# Mutating a minibinder against the molybdopterin synthase sulfur carrier subunit

Target sequence: MDVLYFAWVRERVGRPKDKLETDAETVRDLVNELREKEERYAAAFADLDALRVAVDQELTDFDAPLKNAREVAFFPPMTGG

Starting binder sequence: GERERREIAAIKREDREQLAFLDRLLEREAAKGEAGARARPYLEALKLAVLASQEHKIAAARERGRERRRLGLQ

The two are predicted to dock like this:
């Protein structure tokens, strides 16, 4: 699975992409794993209300399932207007 | 020098992949018609942020190259 990071998420993580294997069932479970990798990941994912996510190029939420997902992307929040 | 050129090429390559991903996401949102219209300005702003960040990274790589040349390093 590829995990992509954009904008300030990418800057805080320190790389644009990770390739990893995971047994995470949902995006939220994947985030919990990422938070444990290194302290900069914990900082980048500290507040999920400050993040948006796409699974296999579909904008979705943190309860989305990851079964057979190839790609997860994290972005800053969309402006609500 | 050669290190500077490699650094700049790597920066451009990484950002090209991110821009391509954002373009694909823009296409999917556009296909939703009005339901996807709200995401478009946000995704376009993200592309601009990638490009702005790229400009800063390239400038920094060029500055490091100038300093190496000034000190007689490669």
């Amino acid at each position: 699975m590829d995990v992509l990071y954009f904008a300030w998420v990418r800057e805080r993580v320190g790389r644009p992409k990770d390739k990893l294997e995971t047994d995470a069932e949902t995006v939220r479970d994947l985030v919990n794993e990422l938070r444990e990798k290194e302290e900069r990941y914990a900082a980048a994912f500290a507040d999920l209300d400050a993040l948006r996510v796409a699974v296999d190029q579909e904008l979705t939420d943190f309860d989305a399932p990851l079964k057979n997902a190839r790609e997860v992307a994290f972005f800053p929040p969309m402006t609500g207007g | 020098g050669e290190r500077e050129r490699r650094e700049i090429a790597a920066i451009k390559r990484e950002d090209r992949e991110q821009l391509a991903f954002l373009d694909r996401l823009l296409e999917r949102e556009a296909a939703k018609g009005e339901a996807g219209a709200r995401a478009r300005p946000y995704l376009e702003a993200l592309k601009l942020a990638v490009l702005a960040s790229q400009e800063h990274k390239i400038a920094a790589a060029r500055e490091r190259g100038r300093e190496r040349r000034r000190l007689g390093l490669q």

All structures and outcomes below were predicted by computer, and none was confirmed by experiment.

## Round 1: L22R

In the starting binder, the first parent, L22R sharply reduced predicted binding. L22, on binder helix 1, had rested against the target's F6, and with arginine the binder could not be placed reliably. A charged group probably suited this aromatic surface poorly. Leucine stayed.

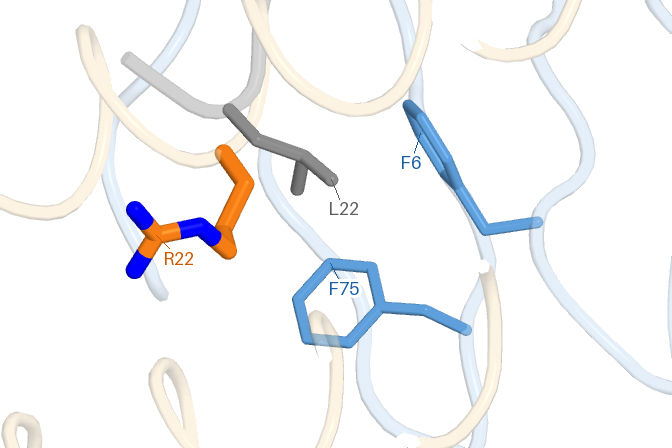
L22R beside target F6 and F75, with the old side chain in gray, the new one in orange and target residues in blue. Only one of the repeated predictions is pictured each time, with dashes for its possible hydrogen bonds; the discussion ignores those that don't recur across predictions.

## Round 2: R38A

R38A left predicted target engagement comparable to the parent's. Neither arginine nor alanine at this helix 2 position made a lasting contact with the target, so there was apparently little to lose. The mutation was not kept.

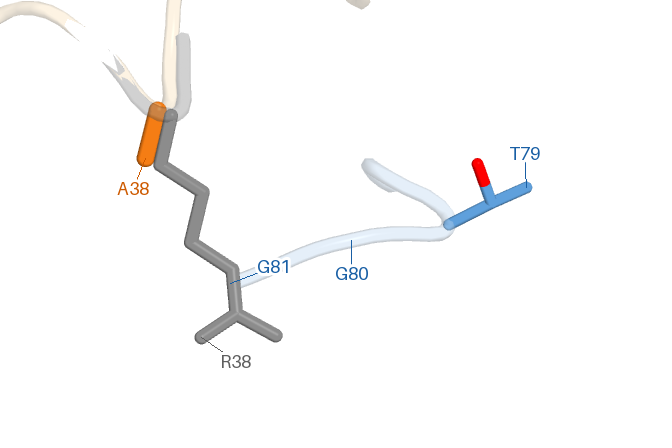
R38A, shown with target T79, G80 and G81.

## Round 3: D15T

With the parent as the baseline, D15T raised predicted affinity. This helix 1 position gave up its salt bridge to target R10, and threonine made no steady contact. Binder Q18 also let go of R10, and binder F21 of target E71, while binder S53 gained a hydrogen bond to target E11. That bond may have helped, but the contacts did not fully explain the gain. The D15T variant became the parent.

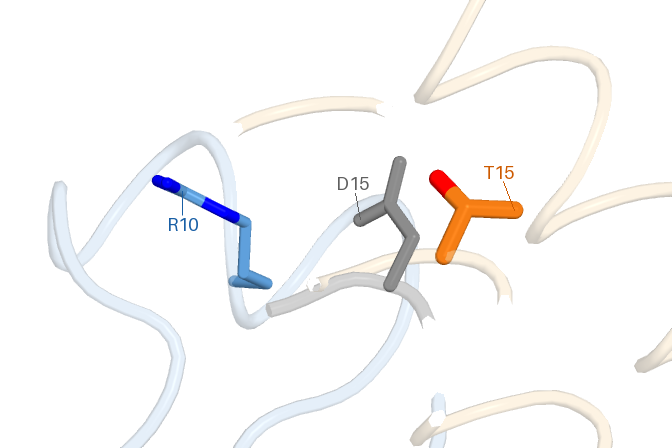
D15T, shown with target R10.

## Round 4: R24Q

With R24Q introduced, modelled affinity held steady. On helix 1, arginine had only grazed target Q57, whereas glutamine formed a hydrogen bond to it. Such bonds compete with water and often bring little net benefit. R24 was retained.

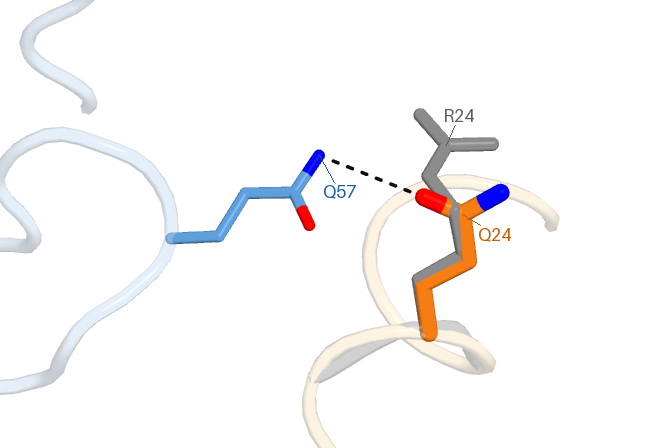
R24Q, shown with target Q57.

## Round 5: L46Y

The predicted binding outcome for L46Y, compared with the parent, was a large loss. L46, on helix 2, had nestled against target F75, P76 and M78, and the tyrosine variant found no dependable binding orientation. Its larger, rigid ring probably did not fit there. The parent stood.

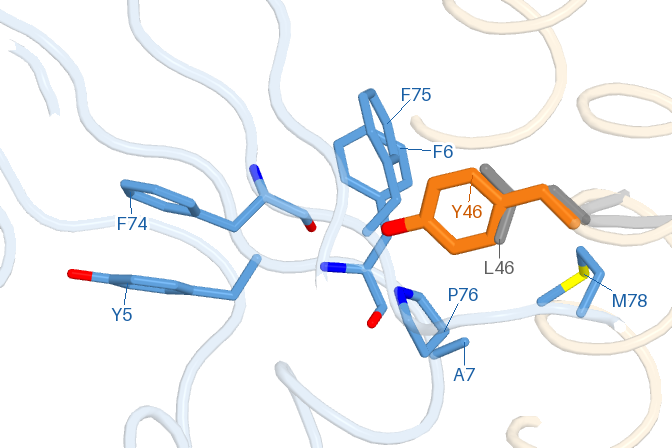
L46Y overlaid on the parent's pose, with target Y5, F6, A7, F74, F75, P76 and M78.

## Round 6: F21M

The computed effect of F21M on binding was strongly unfavorable. From helix 1, F21 had spanned target L4, F6, Q57, A73 and F75, a mostly hydrophobic patch built largely from strands. Methionine kept the first three and reached target E71, but lost A73 and F75. A flexible chain seemed a poor substitute for the broad ring, and F21 stayed.

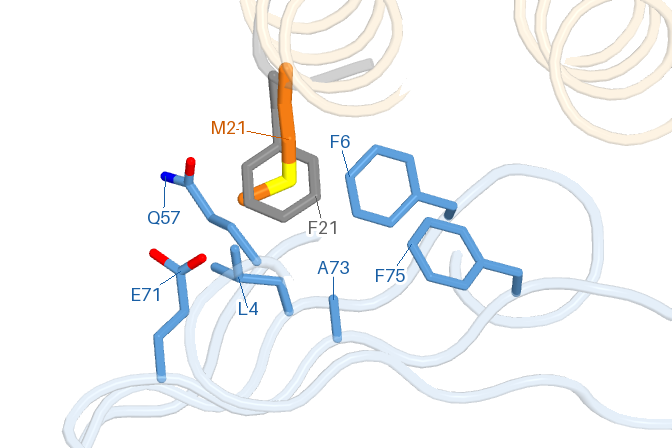
F21M among target L4, F6, Q57, E71, A73 and F75.

## Round 7: L46M

In this binder, L46M reduced predicted binding. Methionine still met target F75 and P76 but no longer touched M78. Since both side chains are hydrophobic, the result suggested that leucine's compact, branched shape mattered too. The mutation was dropped.

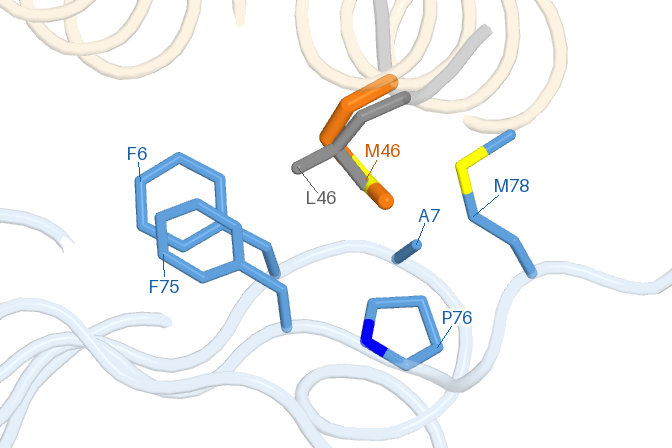
L46M with target F6, A7, F75, P76 and M78.

## Round 8: F21A

F21A reduced modelled target engagement relative to the parent. Alanine reached only target F6, presumably leaving much of the hydrophobic patch uncovered. The contacts did not explain why this cost less than methionine had. F21 was again retained.

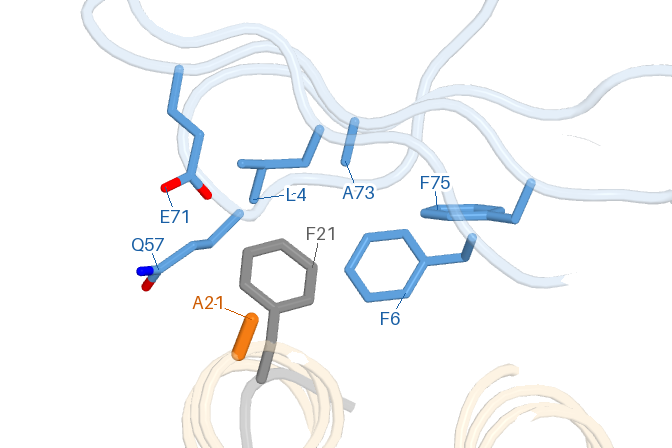
F21A among target L4, F6, Q57, E71, A73 and F75.

## Round 9: A49Y

A49Y kept predicted affinity at the parent's baseline. On helix 2, tyrosine preserved alanine's contact with target M78 and added one with target A7, but binder S53 lost its hydrogen bond to target E11. The two changes may have cancelled. Alanine stayed.

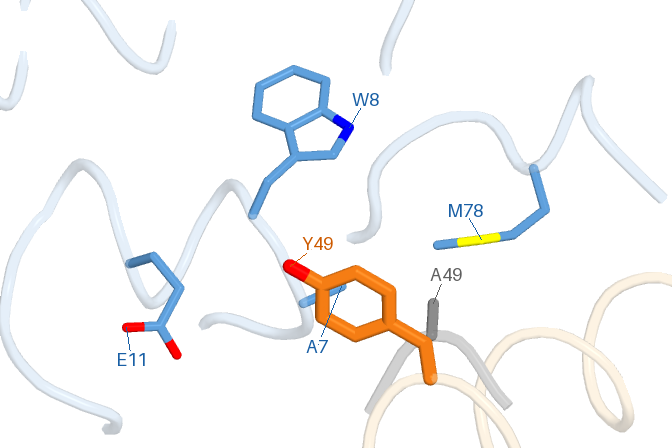
A49Y with target A7, W8, E11 and M78.

## Round 10: H56R

With H56R introduced, the binder's predicted affinity rose. Histidine at this helix 2 position had no stable partner on the target, whereas arginine formed a salt bridge with E11, on a target helix. Its longer reach and dependable positive charge likely made the difference. H56R joined D15T in the parent.

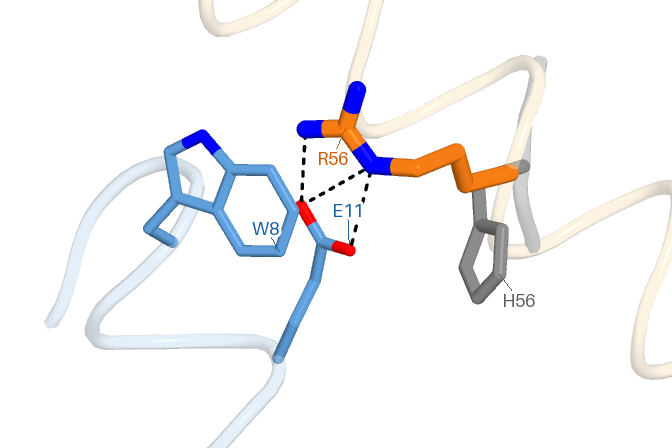
H56R, shown with target W8 and E11.

## Round 11: K57L

Against the new parent, the computed binding outcome for K57L was a large gain. K57, on helix 2, had touched target R10, bringing two positive charges together. Leucine lay against both R10 and E11 of the target, and binder T15 gained a hydrogen bond to R10. The mutation probably relieved repulsion while exploiting the nonpolar stems of those charged side chains. K57L was carried forward.

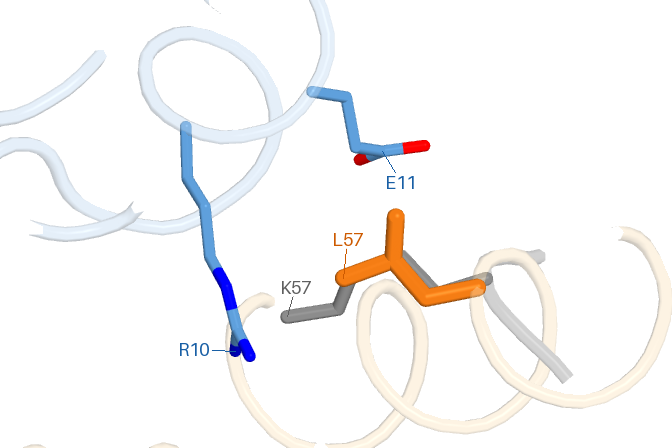
K57L beside target R10 and E11.

## Round 12: L46E

L46E had an unfavorable effect on predicted binding. Glutamate touched target F75 and P76 just as leucine had, and binder V50 gained a contact with target F6. The likely cost was chemical: a carboxylate against nonpolar rings sheds water without finding a polar partner. Leucine remained.

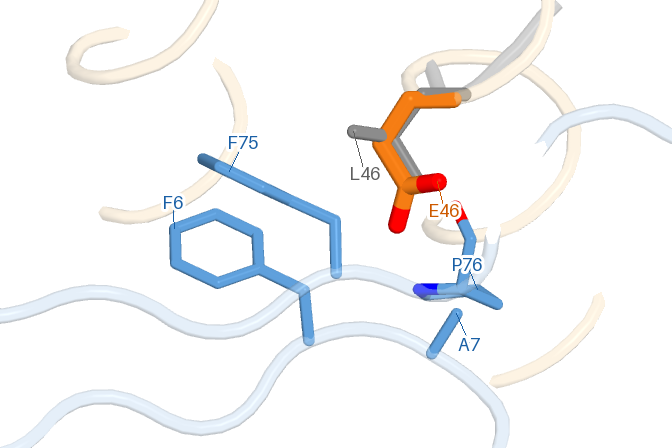
L46E with target F6, A7, F75 and P76.

## Round 13: R28V

In this binder, R28V did not appreciably alter predicted binding. R28, on helix 1, had leaned on target Q57, hydrogen-bonded to its backbone and formed a salt bridge with target E58. Valine only brushed these loop residues, while binder V50 settled against target F6. Either arginine's contacts were worth little or the new packing offset their loss. The parent was unchanged.

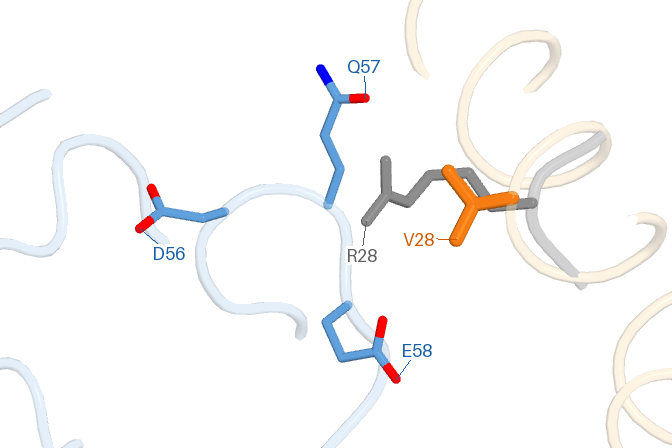
R28V with target D56, Q57 and E58.

## Round 14: F21R

Predicted target engagement with F21R fell below the parent's. Arginine kept contact with target L4 and F6 and formed a salt bridge with E71, but lost Q57, A73 and F75. Binder R24 picked up a contact with target Q57. The new interactions apparently could not replace the ring's coverage, and the mutation was discarded.

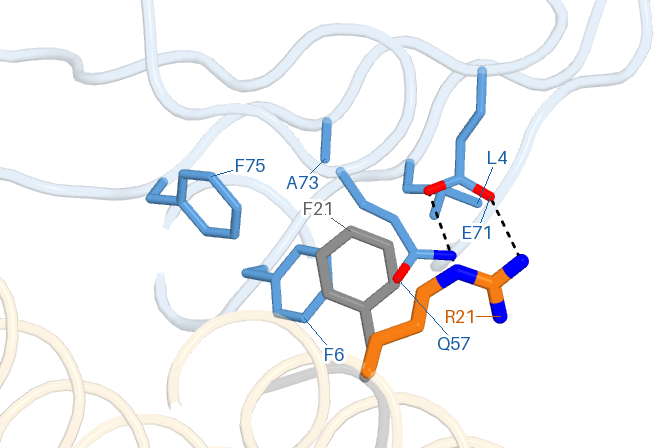
F21R among target L4, F6, Q57, E71, A73 and F75.

## Round 15: V50H

With the parent as the baseline, V50H lowered modelled affinity. On helix 2, valine had only skimmed target F6 and A7. Histidine pressed against target F6 and R10 and hydrogen-bonded to the A7 backbone. Binder Q18 and S53 gained hydrogen bonds to the target's P16 backbone and R10, respectively, but binder E14 lost its salt bridge to R10. That loss, or the burial of a polar ring, may have outweighed the additions. Valine stayed.

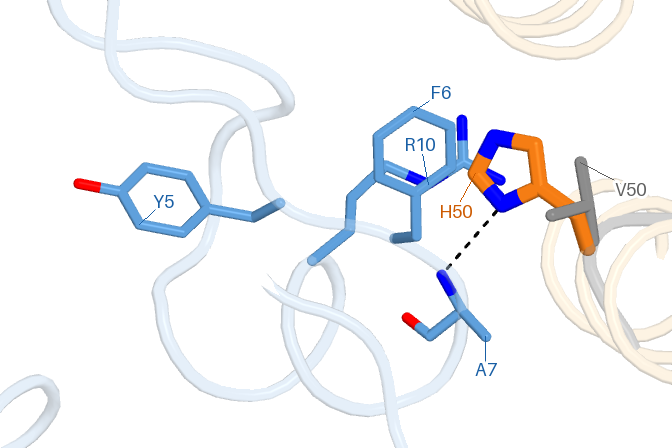
V50H with target Y5, F6, A7 and R10.

## Round 16: K32R

With K32R introduced, predicted affinity held steady. K32, on helix 1, had formed a salt bridge with target E58, whereas arginine made no lasting contact. Binder R28 also lost its bridge to E58, but binder E29 no longer sat near that like charge, and binder L25 traded target F75 for L59. These shifts may have balanced out. The mutation was not kept.

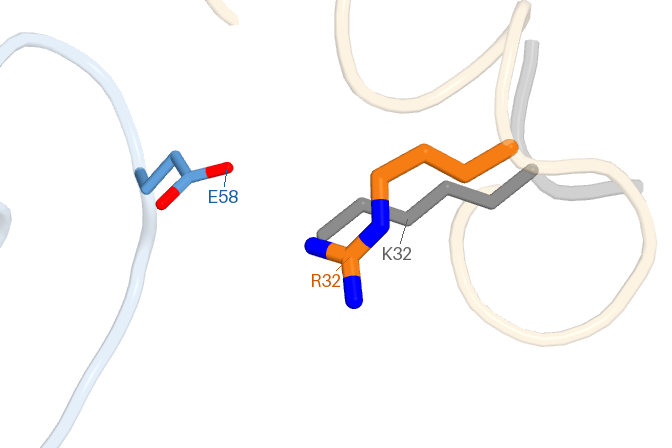
K32R, shown with target E58.

## The final design

The best design was the parent established in round 11. It carried D15T, H56R and K57L, had a confidently modelled interface, and was predicted to bind far better than the starting binder.

Final binder sequence: GERERREIAAIKRETREQLAFLDRLLEREAAKGEAGARARPYLEALKLAVLASQERLIAAARERGRERRRLGLQ

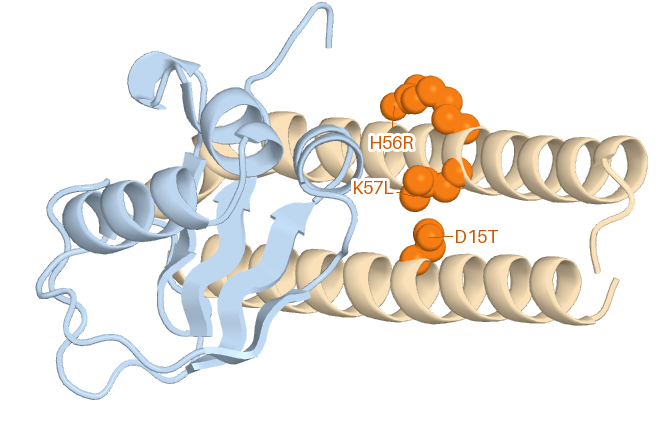
The final complex, with the target in pale blue, the binder in pale orange and the side chains changed by D15T, H56R and K57L as orange spheres.

## What this target wants from a binder

The predictions favored a closely fitted hydrophobic center: binder F21 across target L4, F6, A73 and F75, binder L22 against target F6 and F75, and binder L46 against target F75 and P76. Phenylalanine at 21 and leucine at 22 and 46 outranked every replacement tried. The substitutions to avoid were charged residues at all three positions, methionine at 21 or 46, alanine at 21 and bulky tyrosine at 46. Nearby, valine was preferred to histidine at 50.

Facing target R10 and E11, the predictions favored a nonpolar leucine at binder position 57, where lysine brought a like charge close to R10, and an arginine at 56 to pair with E11. Neutral threonine was preferred to aspartate at 15. Binder E14 and S53 also made polar contacts here, though neither was mutated.

The mutations tried at binder positions 24, 28 and 32, facing the target's Q57–E58 loop, made little predicted difference, as did those at 38 and 49. Overall, an added hydrogen bond or salt bridge did not guarantee better predicted binding, and the best variants preserved the hydrophobic center while suiting the charges beside it.